# Shaping a minibinder for D-aminoacyl-tRNA deacylase

A phenylalanine sits in a loop just ahead of the final strand of D-aminoacyl-tRNA deacylase from Saprolegniaceae. It marks the site addressed here by a 63-residue minibinder. All structures are computer models, and all effects on binding are predicted from them rather than measured.

Target sequence: MTTFRCVTQRCEAATLLIDNVDQYVSIGKGLIVYVSWAKGATADDLPKIVKSLLTLRLLSAPSGKPQSICEACTASGEPVHVLVVPQAALTSKVQRGKNLQCHGQLGKDDGAEAIYLAFVQLLGDMAKDLVHGATASELQLPVIRAGTFGNRQALEFRSEGPFTHMFEM

Starting binder: GKLRVYSAIDNPRLSLEEQIEEMKGIHETLPEDAELIVYVPDGTAVEGYTAEELAERIREALS

Structure prediction before any mutation:
């Protein structure tokens, strides 16, 4: 039984509505990370998920070589950006007749918002921890922005090639 | 649970070799108890390779 899904896409820029009205967050070049947790998910899963997102080479360095978010933190150049989007549809189930059903999703009352907030916090905290021993003279931690759990996720982004990956746990 | 990461040959701006290099980068940084799954659907044809040849080339590159 899948308890977590994530999709990642590279972008040159992205803007996400965060208050259902007219307040936005924006990122530059980096990664959009869509996340959703299903029933059975616990916060105990988060360290493995976050470490994988930070250390897998999901990006490309200016040289064209594969690069992780953490590797970018100690490389010369601009910091990478990360936009986290809480996308409940990722754990929706397709039933007969191809109607989407949300029965497998972890509900807000069952701690889905708490897990989401912990994920966003850990993403920043672990990035800092993983590069703490690095020898780089100027550490460039990722710029992290996040959508509001439960809101309409009105997203606009530009990509030169999204290089989409899916993660399941 | 076990983490699974899915990848495919789906970026037309990259050559096959460039896409394989991206997959190798992911593979080289994959956590020990995680799994990389690469989709090569039947009927896929890239740069003169059949789906079977693509799968074999990718398997060899990631071995």
């Amino acid at each position: 039984m899948t308890t977590f899904r994530c999709v990642t896409q590279r972008c040159e820029a992205a803007t996400l509505l965060i208050d259902n009205v007219d307040q936005y967050v924006s990122i530059g070049k980096g990664l959009i990370v869509y996340v959703s947790w299903a029933k059975g998910a616990t916060a105990d899963d988060l360290p493995k998920i976050v470490k994988s997102l930070l250390t897998l080479r999901l990006l490309s360095a200016p040289s064209g070589k594969p690069q992780s978010i953490c590797e970018a933190c100690t490389a010369s150049g601009e910091p990478v950006h990360v936009l986290v989007v809480p996308q409940a549809a990722l754990t929706s189930k397709v039933q007969r007749g191809k109607n989407l059903q949300c029965h497998g999703q972890l509900g807000k009352d069952d701690g889905a918002e708490a897990i989401y907030l912990a994920f966003v916090q850990l993403l920043g905290d672990m990035a800092k921890d993983l590069v703490h021993g690095a020898t780089a003279s100027e550490l460039q931690l990722p710029v992290i922005r996040a959508g509001t759990f439960g809101n309409r996720q009105a997203l606009e982004f530009r990509s030169e090639g999204p290089f989409t990956h899916m993660f399941e746990m | 649970g076990k983490l699974r990461v899915y990848s495919a040959i789906d970026n037309p701006r990259l050559s096959l070799e460039e896409q394989i290099e991206e997959m190798k980068g992911i593979h080289e940084t994959l956590p020990e108890d995680a799994e990389l799954i690469v989709y090569v659907p039947d009927g896929t044809a890239v740069e003169g390779y059949t789906a079977e040849e693509l799968a074999e080339r990718i398997r060899e590159a990631l071995s």

That phenylalanine is the target's Phe163. The binder's first strand pairs with target Met166 and Glu168, while its first helix reaches Phe163 and the target's Arg57 loop. Each trial mutates the reference, the best binder so far.

## The helix and its neighboring strand

What do p.Glu22Leu, p.Ala34Gly and p.Thr50Asn do? Binder Glu22, in the first helix, forms a salt bridge with target Arg10 and touches Phe163; the other two make no lasting contact. Predicted binding is stronger, and all three enter the reference. Leu22 gives up the bridge but lies against target Pro66 and Phe163, which plausibly suit a nonpolar partner. Binder Leu30 and Pro31 also gain contacts.

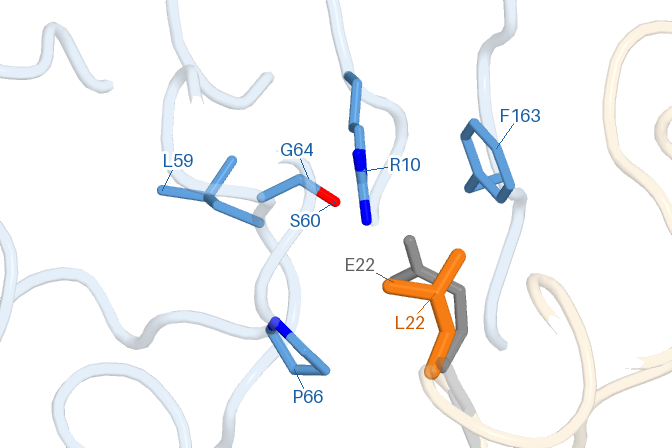
The p.Glu22Leu site near target Arg10, Pro66 and Phe163, with the old side chain gray, the new one orange and target residues blue. Throughout, dashed lines are the polar contacts of just the one model drawn; a bond that most other predictions lack is treated as absent in the text.

How does the binder respond to p.Leu3Asp, p.Leu30Gln and p.Pro31Ala? Its strand residue Leu3 rests on target Phe167 and Met169, and its loop residues Leu30 and Pro31 meet target Leu56 and Lys48, respectively. Predicted affinity decreases sharply. No reliable binding arrangement emerges, perhaps because so much nonpolar surface is removed together.

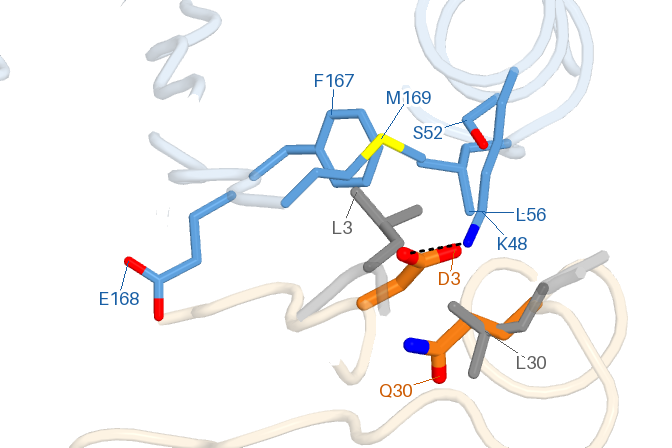
p.Leu3Asp and p.Leu30Gln near target Leu56, Phe167 and Met169.

What follows from p.Ser7Asn with p.Thr29Tyr? Binder Ser7, on the strand, hydrogen-bonds to target His165; helical Thr29 touches target Leu56 and Arg57 and bonds to Arg57's backbone. The pair is predicted to impair binding severely. Asn7 still bonds to His165, but Tyr29 bonds to Arg57 without the backbone link, and several contacts elsewhere vanish. The ring may be too large for threonine's niche.

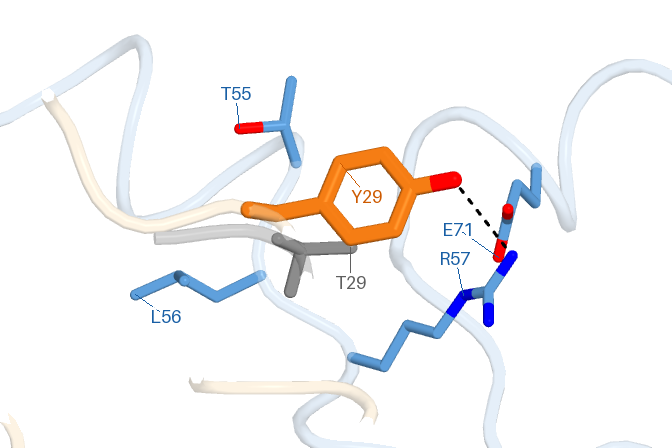
p.Thr29Tyr beside target Leu56 and Arg57.

## The paired strands

What about p.Tyr6Ile, p.Ser7Gly and p.Asp33Asn? Binder Tyr6 pairs backbones with target Met166, covers Met166 and Glu168, and hydrogen-bonds to Glu168. Ser7 bonds to target His165, and the binder's loop residue Asp33 forms a salt bridge with target Lys48. Predicted binding is much weaker. Ile6 retains Met166 but loses Glu168, Gly7 only grazes His165, and Asn33 lets go, suggesting that backbone pairing needs side-chain support.

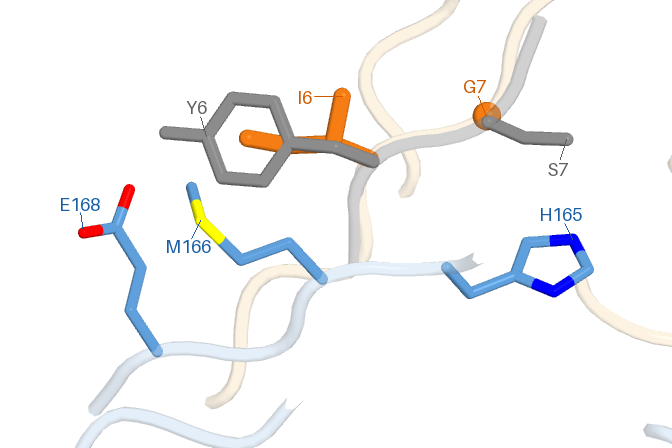
p.Tyr6Ile and p.Ser7Gly opposite target His165, Met166 and Glu168.

How does the strand take p.Arg4Glu, p.Val5Glu and p.Tyr6Asp? Binder Arg4 holds target Glu168 by backbone and charge, Val5 touches target His165 and Phe167, and Tyr6 spans Met166 and Glu168. Predicted affinity falls steeply. The model cannot place this binder with confidence; an acidic run probably repels Glu168 and suits Phe167 poorly.

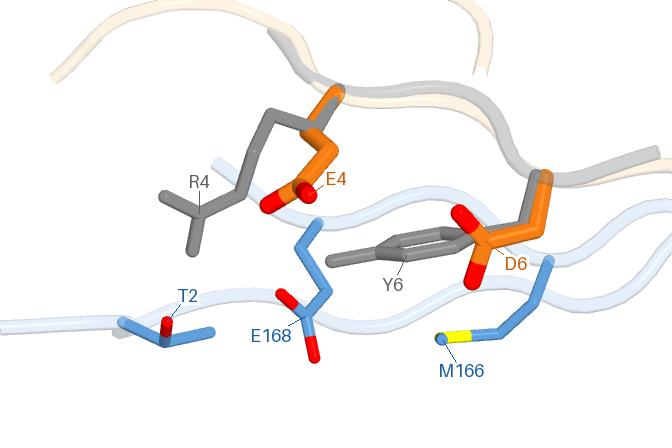
p.Tyr6Asp and p.Arg4Glu near target Met166 and Glu168, with the variant overlaid on the earlier design's pose.

What happens with p.Tyr6His and p.Gly25Tyr? Binder Tyr6 engages target Met166 and Glu168, while helical Gly25 only skims target Arg57 and Pro66. These mutations are predicted to impair binding greatly. His6 preserves tyrosine's contacts and Tyr25 leans on Arg57 and Pro66, but binder Glu28 and Thr29 lose their polar links to Arg57. Added bulk at 25 may displace the helix.

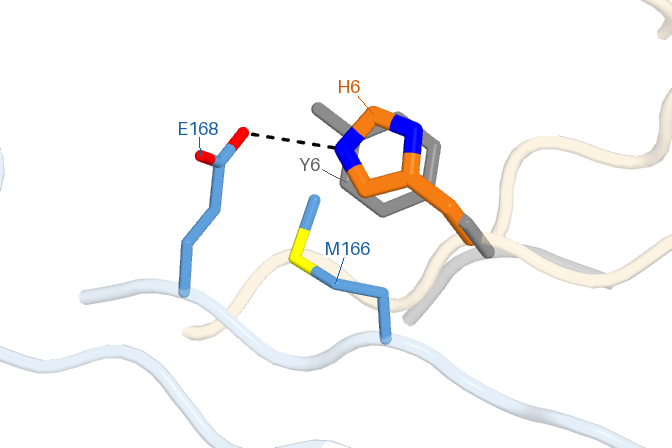
p.Tyr6His facing target Met166 and Glu168.

Where do p.Tyr6Asp, p.Asn11Ser and p.Leu22Phe lead? Binder Tyr6 covers target Met166 and Glu168, Asn11 reaches target Phe163 from a loop, and Leu22 touches Pro66 and Phe163. Predicted binding is weaker. Asp6 keeps only its backbone bond, Ser11 hardly reaches Phe163, Phe22 loses Pro66, and binder Arg4's salt bridge breaks. Reduced side-chain contact is a likely cause.

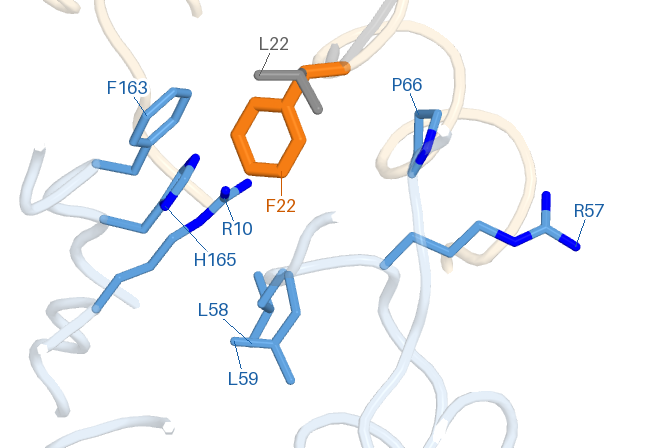
p.Leu22Phe among target Arg10, Pro66, Phe163 and His165.

## The binder's outer surface

What comes of p.Lys24Gln and p.Tyr49Lys? Neither binder Lys24, in the first helix, nor Tyr49, in a loop, steadily touches the target. Predicted affinity increases greatly, and both mutations join the reference. The replacements also stay clear. Binder Glu21 gains target Pro66, while Arg4 loses its salt bridge and Ile26 leaves target His165. These shifts do not readily explain the gain.

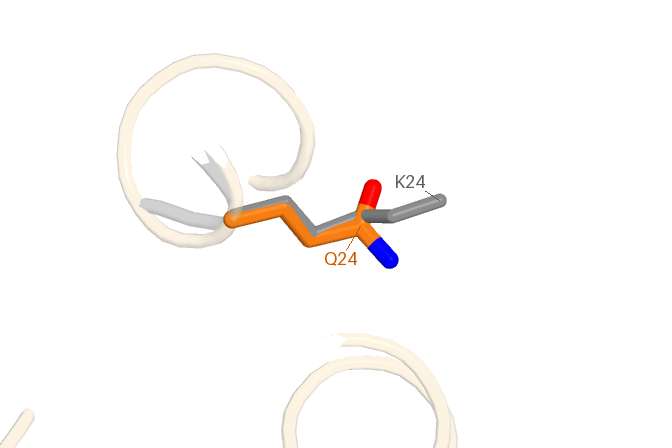
p.Lys24Gln, with no target residue close enough to draw.

## The strand's flanks and the helix face

How do p.Leu3Gln and p.Arg13Tyr fare? Binder Leu3 lies against target Phe167 and Met169, and Arg13, in a loop, forms a salt bridge with target Glu160. Predicted affinity decreases. Gln3 keeps its neighbors and adds a hydrogen bond to target Ser52, but Tyr13 makes no lasting contact and binder Val5 leaves Phe167. Polarity at 3 may unsettle this nonpolar patch.

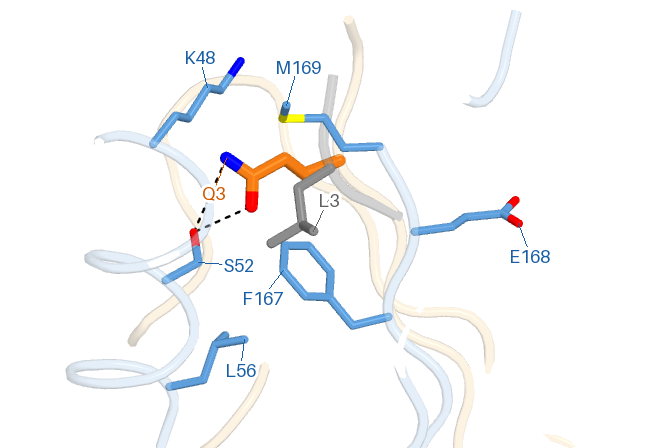
p.Leu3Gln near target Ser52, Phe167 and Met169.

What is the effect of p.Leu22Val with p.Thr29Leu? Binder Leu22 meets target Pro66 and Phe163; Thr29 meets target Leu56 and bonds to Arg57's backbone. Predicted binding is far weaker. Val22 keeps both partners, but Leu29 loses Leu56 and, lacking a hydroxyl, the hydrogen bond. Binder Glu28's salt bridge also disappears, suggesting a looser hold on Arg57.

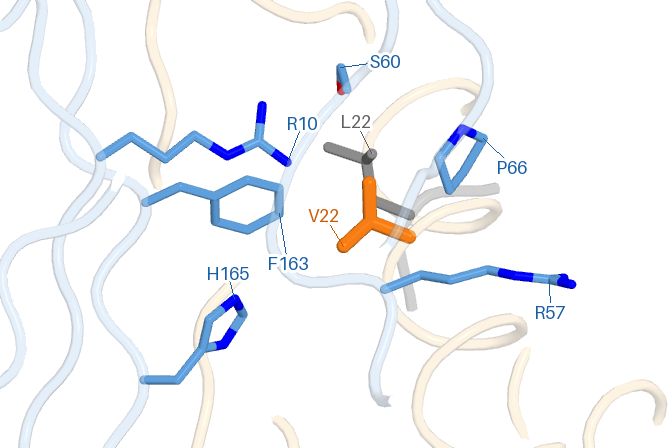
p.Leu22Val near target Pro66 and Phe163.

What do p.Lys2Asn, p.Val5Lys and p.Glu28Asp bring? Binder Lys2 brushes target Lys48, Glu168 and Met169, Val5 rests on target Phe167, and helical Glu28 pairs with target Arg57. The combination is predicted to impair binding heavily. Its placement is too uncertain to read contacts, though a charge beside Phe167 and a shorter reach toward Arg57 could both contribute.

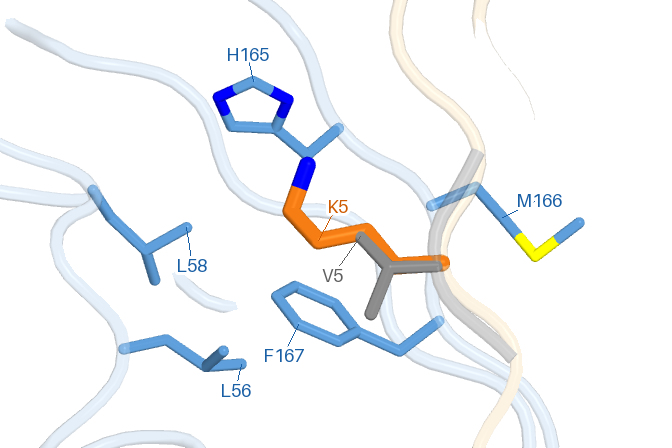
p.Val5Lys near target Leu56, His165 and Phe167.

How about p.Gly1Arg and p.Ile26Glu? The backbone of binder Gly1 bonds to target Asp45 and Lys48, and helical Ile26 touches target Leu58. Predicted affinity drops markedly. Arg1 trades Asp45 for target Met1, Thr3 and Met169, while Glu26 trades Leu58 for a hydrogen bond to His165. The new bonds may not repay the cost of partly burying a charge.

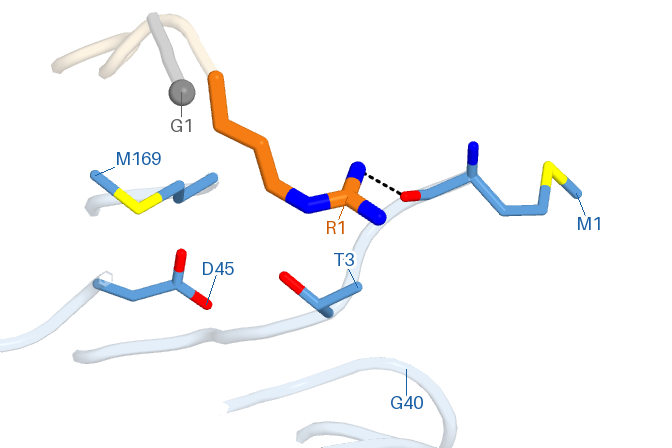
p.Gly1Arg among target Met1, Thr3, Asp45 and Met169.

What results from p.Leu3Ala, p.Leu22Phe and p.Thr29Glu? Binder Leu3 touches target Phe167 and Met169, Leu22 touches Pro66 and Phe163, and Thr29 holds Arg57's backbone. Predicted binding weakens greatly. Ala3 keeps its partners, but Phe22 leaves Phe163 for target Arg10, Leu58 and His165 while retaining Pro66. Glu29 swaps the backbone bond for a salt bridge to Arg57 and approaches target Glu71, which may repel it.

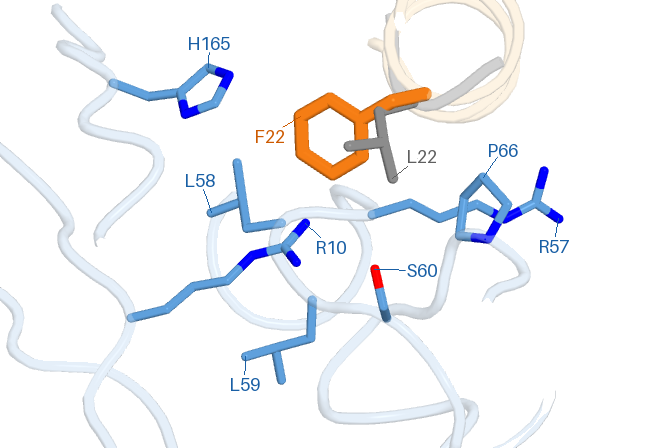
p.Leu22Phe near target Arg10, Leu58, Pro66 and His165.

What changes with p.Arg4Gln, p.Val5Glu and p.Ile26Leu? Binder Arg4 pairs backbones with target Glu168, Val5 contacts Phe167, and Ile26 contacts Leu58. A large decrease in affinity is predicted. Gln4 maintains the pairing, and Leu26 adds target Phe163 and His165. Glu5 bonds to target Ser52 and His165 while binder Ser7 loses His165, so a charge here may disturb the strand's fit.

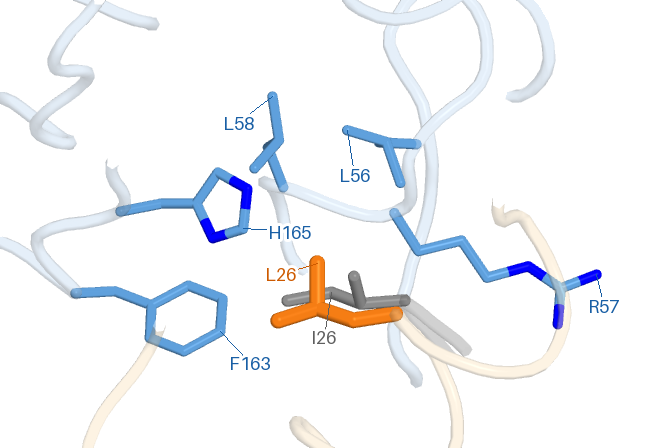
p.Ile26Leu near target Leu58, Phe163 and His165.

## The loops and helices around the site

How do p.Asn11Met, p.Arg13Gln and p.Glu21Gln compare? Binder Asn11 now only grazes target Phe163, Arg13 pairs with target Glu160, and helical Glu21 touches Pro66. Predicted binding is essentially unchanged, and the reference stays. Met11 and Gln13 both settle against Phe163, and Gln21 keeps Pro66. The added contact may offset the lost salt bridge.

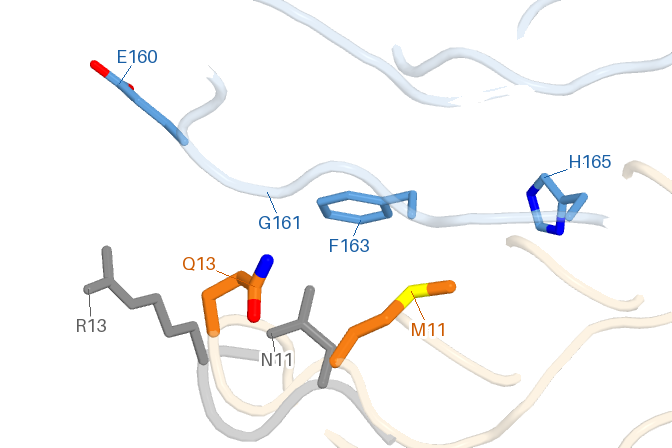
p.Arg13Gln and p.Asn11Met near target Glu160 and Phe163.

What follows p.Val5Ile, p.Glu21Asp and p.Leu30Ile? Binder Val5 touches target Phe167, Glu21 touches Pro66, and Leu30 now just skims Leu56. These conservative mutations are predicted to impair binding substantially. Both isoleucines reach Leu56, and Ile5 adds His165, but Asp21 nearly loses Pro66. Binder Leu3 leaves target Met169 and Thr29 leaves Leu56, possibly through crowding.

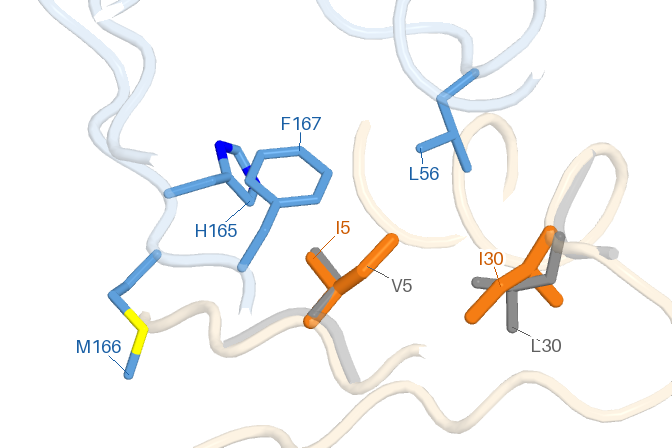
p.Val5Ile and p.Leu30Ile near target Leu56, His165 and Phe167.

What do p.His27Gln, p.Glu60Ala and p.Leu62Val do? Binder His27 sits in the first helix and the others in the second, all without steady target contact. Predicted affinity is much lower. The replacements remain out of contact, and binder Ile26 gains target His165. The interface offers no clear explanation; effects on the binder's own fold are possible.

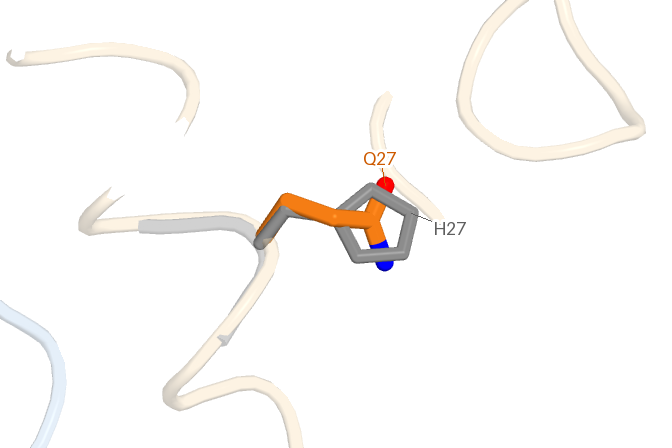
p.His27Gln, with no target residue within drawing range.

## The complex as a whole

The best design carries p.Glu22Leu, p.Lys24Gln, p.Ala34Gly, p.Tyr49Lys and p.Thr50Asn. Its interface is modelled with confidence, and its predicted binding is far stronger than the starting binder's.

Final binder: GKLRVYSAIDNPRLSLEEQIELMQGIHETLPEDGELIVYVPDGTAVEGKNAEELAERIREALS

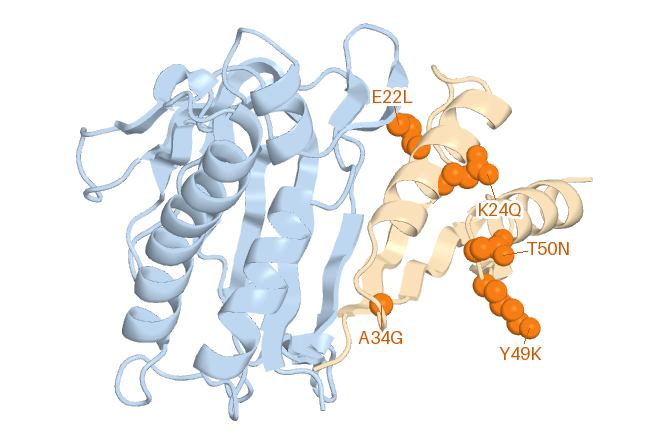
The final complex, with the target pale blue, the binder pale orange and side chains that differ from the start as orange spheres.

## What this target wants

Every trial combines mutations, so preferences at single positions remain inferences. The predictions favor a binder strand paired with target Met166 and Glu168 through positions 6 and 4. Nonpolar Leu3 and compact Val5 cover target Phe167, aromatic Tyr6 spans Met166 and Glu168, and Ser7 offers a hydroxyl to His165.

Along the binder's helix, they favor a medium-sized nonpolar Leu22 against target Pro66 and Phe163, Ile26 against Leu58, and little bulk at 25. Target Arg57 is best served by acidic Glu28 and the small, hydrogen-bonding Thr29. At the rim, binder Gly1 and Asp33 hold target Lys48, while Arg13's bridge to target Glu160 appears replaceable when Phe163 gains contacts.

The predictions disfavor charges at binder positions 3, 5 and 26, an acidic strand facing target Glu168, phenylalanine at 22, and larger residues at 29. Positions away from the interface also deserve care, since mutations there can shift predicted binding greatly in either direction.